# A nanobody against an actinomycete short-chain dehydrogenase/reductase

The target was the short-chain dehydrogenase/reductase SDR from Actinomycetes.

Target sequence: MSELLDFTGKVVLITGGATGIGRATALAFAQQGARVVVGDVDDRAAETVRLIEESGGTALFVRTDVTSAADVQQLVRTTVDTYGGLHVAFNNAGILPPTGPLAEQSEDDFDRTIAVDLKGVFLALKYEIEHMAAAGGGSIINTASVAGVIADPGMAPYVAAKHGVVGLTRAAAIDYAAAGVRVNALAPGLVDTPMTKVWQEDAEIWDAVAASNGFHRAAAPEEIAGTVLFLASDLASFTTGTVVTADAGQTAH

Starting nanobody, numbered sequentially: QVQLVESGGGLVQAGDSLRLSCAASGRDLEYYTFAWFRQAPGKEREFVAAINWEYGSTYYADSVRGRFTISKDNAKNTVNLRMNSLKSEDTAIYYCAAIPQGLGFNWNNPKDYRYWGQGTQVTVSS

The predicted pose of the binder on its target:
């Protein structure tokens, strides 16, 4: 791998790393020499750590509810105490939204979606930046979605949360650029993950969903991980406050 | 893929209670919403109740609100409908159904549901 994507000596924190994009990204950073901490409520994050260790890498799982300020604070503290720093954060934890017309959405479902997909990113940013700004810089990537730049029918709470993540990204980037902290959003389109695998069970549904992008397929999670590695690297040293779509052209029109 | 098998139907008298059970099998059940629909003779299927597996959120048709309770049992992988204060107009074939989360699916529209059980008859005599 190019020295420009070498993460040897870097400490990388990932939320939502038990499966999907988060797992693939954790594996990709470890393959490039990073020490990886995975925060998740899902015990399958232990499998992500085992996969990294079997490949000769270094990783740690910390059970973390991103809606808990105490859990997120402890996640950052444990990362710094265990590996001596925090250089990259990938704030990727999220949940599937309740669906249906906006007026039929319950307040409880709205609140849960906001708490995980938006407030969880805010809490992560808060404590990650607290360390990075004092330590001379870092790179933060927040998982938004194509739903953070456009809307799909029936997904109002999720669309609101993901647009909010774009807003938090821009605000944090502006506030901390002078401290050497870069903050960018990733807006994936259709990705083959456990969250979307259930859609594949119905060929009619899947054909329609896949047809929404220019490649007419889902991305492998590894195809999204590459964009995260770029944004984390010195190749992106002048990139902050932006939303990078990885959506096979879904939102380009 | 999700398979659904209903049980618990039968003949009861008005004012009685009955509990329906839907055994769900398959992988990744946490990414589905489950519902009960019913179809009276000569009528379209209508929504009764739904539960989102992951959130535990519940939804009810106005005609059953306060009388019916939908719940899930994670250990048994079942979705249950407790029906209290049954009326003759509750007579129908009751169907368990499942729909993936996301994609704008509407939990109260039977045309959006992809997985269906075979149904169980509930008959409420006056």
């Amino acid at each position: 791998m190019s020295e420009l994507l070498d993460f040897t000596g870097k400490v990388v924190l990932i939320t939502g790393g038990a499966t999907g994009i988060g797992r693939a990204t954790a594996l990709a950073f470890a393959q490039q020499g990073a020490r990886v901490v995975v925060g998740d409520v899902d015990d399958r994050a232990a499998e992500t750590v085992r996969l990294i260790e079997e490949s000769g890498g270094t990783a740690l799982f910390v059970r973390t509810d991103v809606t808990s300020a105490a859990d997120v604070q402890q996640l950052v503290r444990t990362t710094v105490d265990t590996y001596g720093g925090l250089h990259v954060a990938f704030n990727n934890a999220g949940i599937l939204p309740p669906t249906g017309p906006l007026a039929e959405q319950s307040e409880d479902d709205f609140d849960r979606t906001i708490a995980v997909d938006l407030k969880g990113v805010f809490l992560a940013l808060k404590y990650e930046i607290e360390h990075m700004a004092a330590a001379g810089g870092g790179s933060i990537i927040n998982t938004a979605s194509v739903a953070g730049v456009i809307a799909d029918p029936g997904m109002a709470p999720y669309v609101a949360a993901k647009h909010g993540v774009v807003g938090l990204t821009r605000a944090a980037a502006i506030d901390y650029a002078a401290a050497g902290v870069r903050v960018n959003a990733l807006a994936p389109g259709l990705v083959d993950t456990p969250m979307t695998k259930v859609w594949q069970e119905d060929a009619e549904i899947w054909d329609a969903v896949a047809a929404s992008n220019g490649f007419h397929r889902a991305a492998a999670p590894e195809e999204i991980a590459g964009t995260v590695l770029f944004l984390a690297s010195d190749l992106a040293s002048f990139t902050t406050g932006t939303v990078v779509t990885a959506d096979a052209g879904q939102t380009a029109h | 893929q999700v398979q659904l098998v209903e049980s618990g139907g039968g003949l009861v008298q008005a004012g009685d209670s009955l509990r329906l059970s839907c055994a769900a099998s398959g992988r990744d059940l946490e990414y589905y919403t489950f519902a009960w629909f019913r179809q009276a003779p000569g009528k379209e299927r209508e929504f009764v109740a739904a539960i989102n597996w992951e959130y535990g959120s519940t939804y009810y048709a106005d005609s059953v609100r306060g009388r019916f309770t939908i719940s899930k049992d994670n250990a048994k992988n079942t979705v249950n409908l407790r029906m209290n204060s049954l009326k003759s107009e509750d007579t129908a074939i009751y169907y368990c159904a499942a729909i993936p989360q996301g994609l704008g699916f509407n939990w109260n529209n039977p045309k959006d549901y992809r997985y269906w059980g075979q149904g169980t008859q509930v008959t409420v005599s006056s």

All structures and effects described here came from computation, not experiment.

## CDR2 and the target's Ile95–Pro98 loop

The first round made Tyr55Asp + Asn108Leu in the nanobody. Tyr55 had rested on target Ile95, Pro97 and Pro98 and hydrogen-bonded to the Leu96 backbone, while Asn108 had bonded to target Glu104. This binder was predicted to fall far short of the starting design, which remained the baseline. No reliable pose emerged. A carboxylate probably suited the greasy loop poorly, though the other mutation may have contributed.

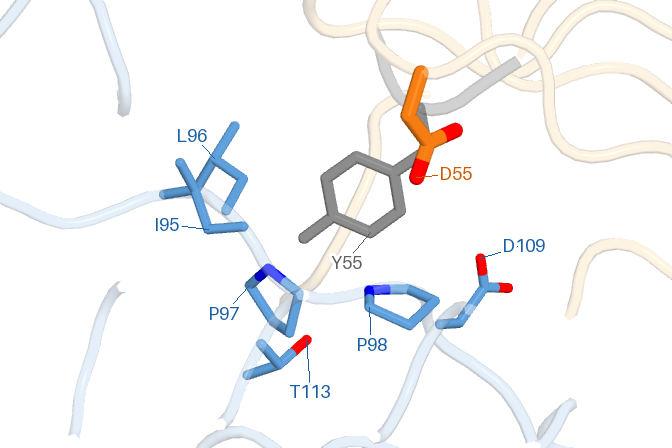
Tyr55Asp laid onto the earlier pose near target Ile95–Pro98, with the old side chain gray, the new one orange and target residues blue. Throughout, dashed lines are the polar contacts of just the one model drawn; only those that persist from model to model count as bonds in the text.

Next came Asp28Phe + Leu103Ile. Asp28 had grazed target Val198, and Leu103 had lain against target Trp199 and Val209. Predicted binding was about as tight as before, so the baseline stood. Phe28 covered target Lys197 and Val198, and Ile103 took up contacts with target Thr99 and Ile205 that binder Phe105 lost, suggesting that gains and losses canceled.

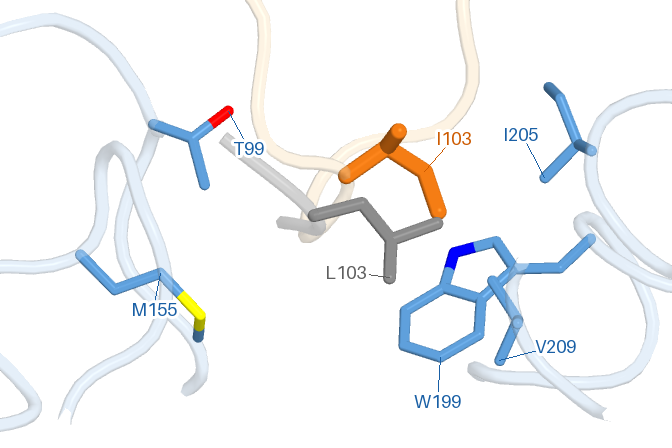
Leu103Ile among target Thr99, Trp199, Ile205 and Val209.

Tyr55Leu + Gln101Glu + Asn106Leu again replaced the tyrosine on the Ile95 loop. Gln101 had bonded through its backbone to target Trp199, and Asn106 had touched target Pro101. The variant's computed affinity was similar, and it was not kept. Leu55 left the loop for target Arg112, while Glu101 added target Pro98 and Leu106 added target Gly100, perhaps compensating.

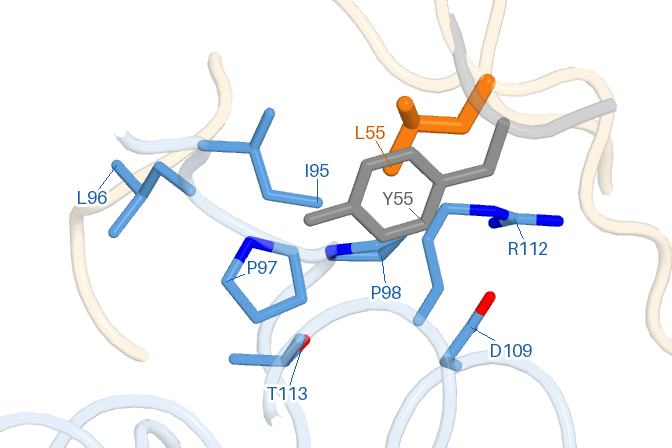
Tyr55Leu beside target Ile95–Pro98 and Arg112.

## The aromatic residues of CDR1 and CDR2

Tyr31Phe + Tyr55Phe removed the hydroxyls from the ring on target Pro194, Met195 and Val198 and the ring on the Ile95 loop. With both in the sequence, predicted affinity rose, and this became the baseline. Phe31 kept the same partners. Phe55 gave up the hydrogen bond but packed along target Ile95–Pro98, Asp109 and Arg112. Both sites seemed to value a nonpolar ring above a hydroxyl, although the mutations were not tested separately.

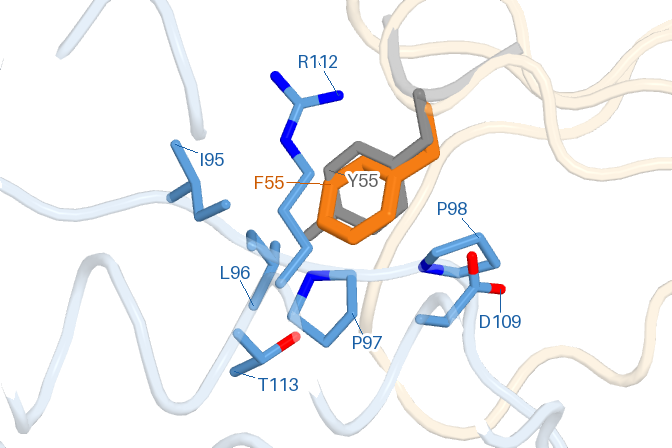
Tyr55Phe with target Ile95–Pro98, Asp109 and Arg112.

Phe31Ser + Tyr32Asp changed adjacent CDR1 rings. Phe31 had covered the target's Pro194 patch, and Tyr32 had touched target Val198 and hydrogen-bonded to Glu201. The binder was predicted to underperform the baseline badly and was dropped. It had no dependable pose, plausibly because small polar residues left the hydrophobic patch bare and put an acid near target Glu201.

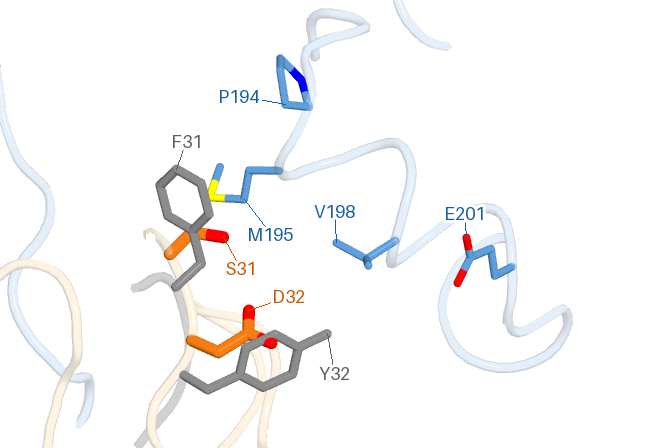
Phe31Ser + Tyr32Asp near target Pro194, Met195, Val198 and Glu201.

Phe31Tyr + Phe55Gly + Phe105Leu altered the rings on the Pro194 patch and the Ile95 loop, plus Phe105, which had packed on target Ile205 and bonded through its backbone to Thr99. Modelled binding was far looser, and the baseline stayed. The complex could not be placed with confidence. Since tyrosine at 31 had already supported a pose, I suspected mainly the missing side chain at 55.

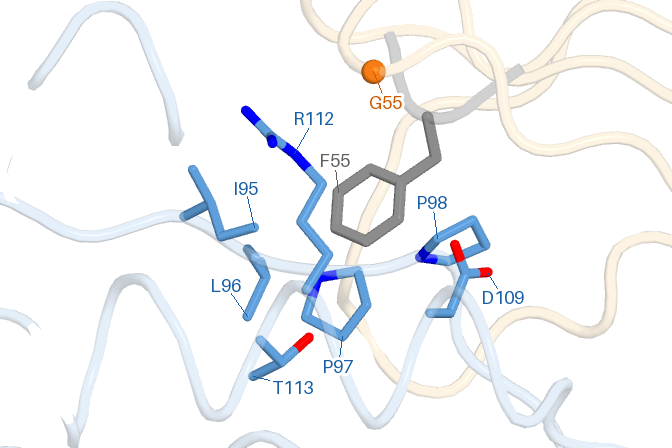
Phe55Gly beside target Ile95–Pro98, Asp109 and Arg112.

## CDR3 between target Thr99, Pro153 and Trp199

The next round combined Gln101Glu + Leu103Pro + Asn106Tyr + Tyr115Lys. The old residues had met target Trp199, Trp199 and Val209, Pro101, and Glu201, respectively. Computed affinity was higher, and all four were carried forward.

Glu101 now packed on target Leu96 and Pro98 and hydrogen-bonded to Thr99. Pro103 sat against target Asp152, Met155 and Trp199. Tyr106 spanned target Gly100, Pro101, Pro153 and Gly154, bonding to the Gly154 backbone, and Lys115 formed a salt bridge with target Glu201. Binder Gly102 and Trp107 also gained backbone bonds to target Thr99, though Asn108 lost its bond to target Glu104. CDR3 appeared better seated overall, but no single mutation could take the credit.

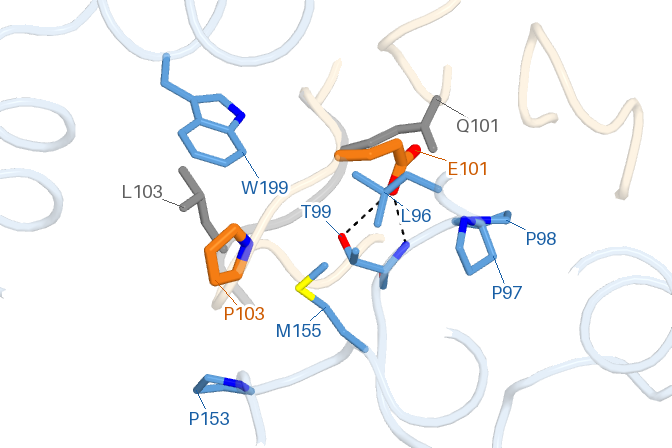
Gln101Glu + Leu103Pro with target Leu96–Thr99, Pro153, Met155 and Trp199.

Glu101Ala + Pro103Lys + Tyr106Phe revisited the residues contacting target Thr99, Met155 and Gly154. Once these were in place, predicted affinity was essentially unchanged, and so was the baseline. Ala101 lost the Thr99 bonds and Phe106 the Gly154 bond, but the ring kept its packing and Lys103 paired with target Asp152. Either those hydrogen bonds mattered little or the salt bridge offset them.

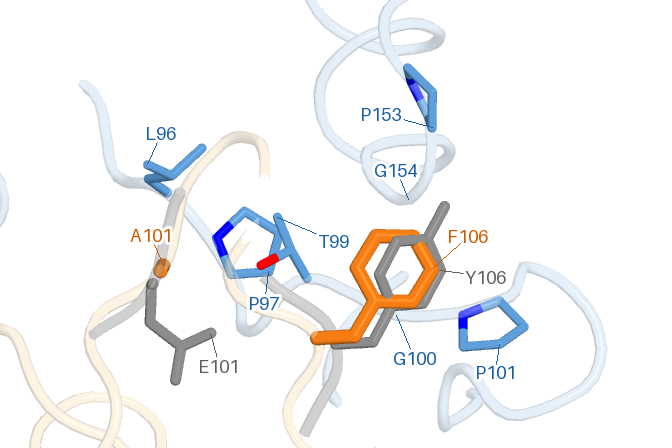
Tyr106Phe + Glu101Ala with target Leu96, Thr99–Pro101, Pro153 and Gly154.

## Contacts across the three loops

In Phe31Lys + Glu54Ser + Gly102Asn, Phe31 had covered the Pro194 patch, Glu54 had formed a salt bridge with target Arg112, and Gly102 had bonded to target Thr99. The binder was predicted to be much weaker and was set aside. Lys31 touched the same patch but brought charge to a nonpolar surface. Ser54 scarcely reached Arg112, Asn102 traded Thr99 for target Trp199 and Ile205, and binder Glu30 lost its salt bridge to target Arg44. Any of these could have been costly.

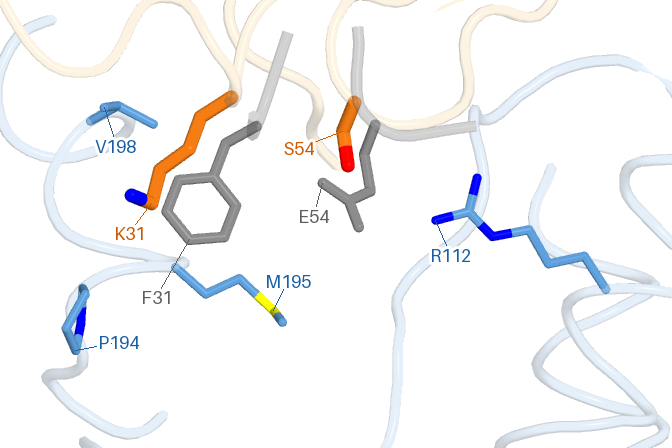
Phe31Lys + Glu54Ser with target Pro194, Met195, Val198 and Arg112.

Thr33Leu + Gly102Ser + Phe105Leu + Lys115Arg followed. Thr33 had brushed target Pro98, Gly102 and Phe105 had bonded to target Thr99, Phe105 had also touched target Ile205, and Lys115 had paired with target Glu201. Modelled binding was looser, so none was retained. Leu33 packed on Pro98, Ser102 added target Trp199, and Leu105 kept its contacts. However, Arg115 lost the salt bridge and binder Glu101 lost a bond to Thr99, which may have outweighed the extra packing.

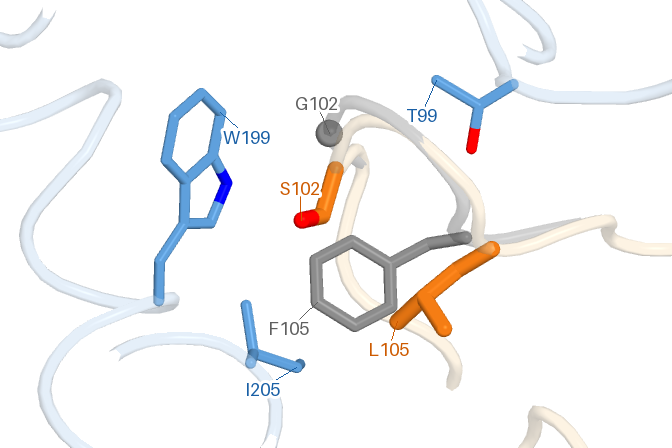
Gly102Ser + Phe105Leu near target Thr99, Trp199 and Ile205.

## CDR3 and the target's Pro101 and Pro153 loops

Pro100Leu + Pro103Ile + Tyr106Thr + Asn108Pro remodelled CDR3. Binder Pro100 had touched target Val198 and Trp199, Pro103 had reached target Asp152 and Met155, Tyr106 had bridged the target's Pro101 and Pro153 loops, and Asn108 had leaned on target Pro101. Computed affinity was far lower, and the baseline held. Leu100 kept its partners, but Ile103 met only target Trp199 and Ile205, and neither Thr106 nor Pro108 held a lasting contact. Releasing both target loops probably explained much of the loss.

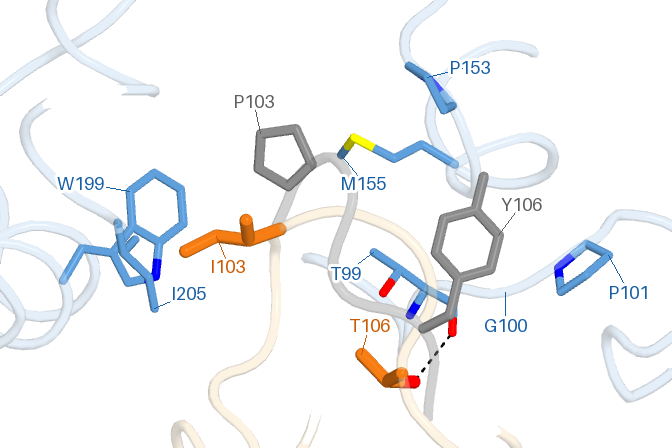
Pro103Ile + Tyr106Thr with target Pro101, Pro153, Met155, Trp199 and Ile205.

Asn52Val + Tyr106Gln replaced a residue lying on target Pro98 and that same bridging ring. With these, predicted affinity fell, and they were discarded. Val52 still touched Pro98, but Gln106 reached only target Gly100, and binder Glu54 lost its hold on target Arg112. Together with the tolerated phenylalanine, this suggested that position 106 benefited from a broad ring.

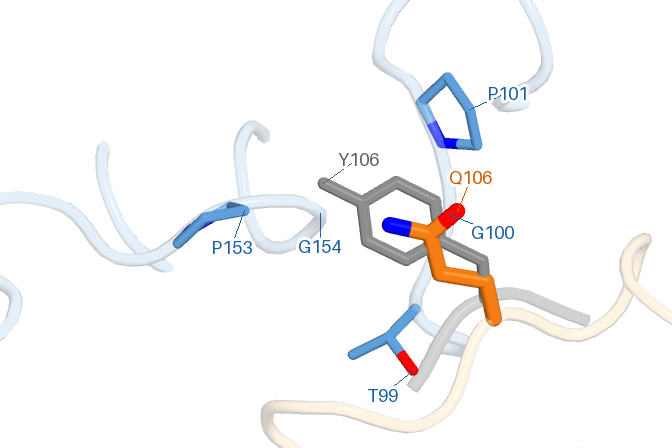
Tyr106Gln beside target Gly100, Pro101, Pro153 and Gly154.

## Around target Pro98, Val198 and Ile205

Phe31Tyr + Thr33Ile + Phe55Glu + Glu101Asp changed the ring on the Pro194 patch and three residues bordering target Pro98, including Glu101 with its bonds to target Thr99. The binder was predicted to trail the baseline widely and was not kept. No credible pose was found. As in the first round, an acid at 55 facing a hydrophobic loop and nearby target Asp109 was a likely, though unisolated, cause.

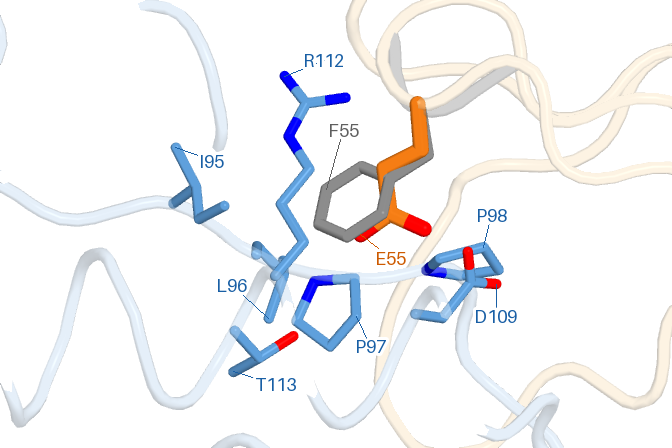
Phe55Glu laid onto the earlier pose near target Ile95–Pro98, Asp109 and Arg112.

In Tyr32Phe + Tyr59Asn + Phe105Leu, Tyr32 had packed on target Val198, Tyr59 had hydrogen-bonded to target Asp109, and Phe105 had contacted target Thr99 and Ile205. Modelled binding was tighter, and this became the baseline. Phe32 and Leu105 preserved their contacts, Asn59 only skimmed target Glu104, and binder Trp107 stopped packing there. The contacts did not explain the gain.

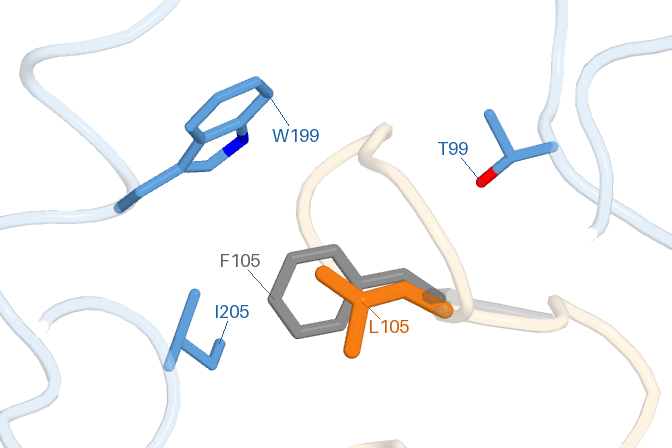
Phe105Leu with target Thr99, Trp199 and Ile205.

## The whole interface

That design was the best overall, predicted to bind far better than the start, with moderate confidence in its interface. It carried Tyr31Phe + Tyr32Phe + Tyr55Phe + Tyr59Asn + Gln101Glu + Leu103Pro + Phe105Leu + Asn106Tyr + Tyr115Lys.

Final sequence: QVQLVESGGGLVQAGDSLRLSCAASGRDLEFFTFAWFRQAPGKEREFVAAINWEFGSTNYADSVRGRFTISKDNAKNTVNLRMNSLKSEDTAIYYCAAIPEGPGLYWNNPKDYRKWGQGTQVTVSS

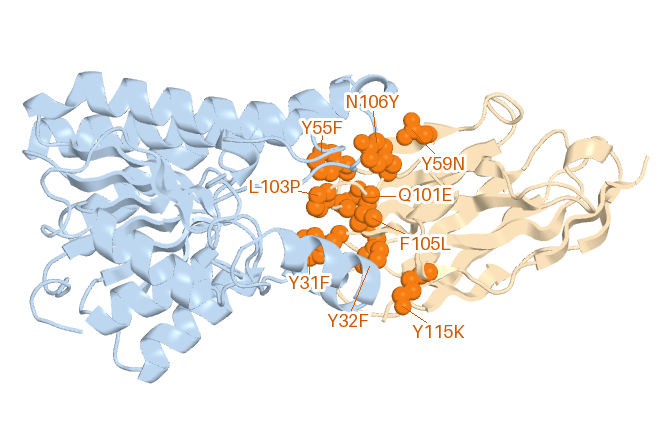
The final complex, with the target pale blue, the binder pale orange and side chains that differ from the start as orange spheres.

The predictions favored nonpolar rings at binder positions 31 and 32 over the target's Pro194–Val198 patch, phenylalanine at 55 along target Ile95–Pro98, and tyrosine or phenylalanine at 106 between target Pro101 and Pro153. They also favored a CDR3 whose backbone bonded to target Thr99, with glycine at 102 and leucine or phenylalanine at 105. Glu101 and Pro103 fitted well, although alanine and lysine were tolerated together. Salt bridges from binder Glu30, Glu54 and Lys115 to target Arg44, Arg112 and Glu201 looked worth preserving.

The predictions disfavored acids or glycine at 55, serine or lysine at 31, aspartate at 32, and threonine or glutamine at 106, each seen only alongside other mutations.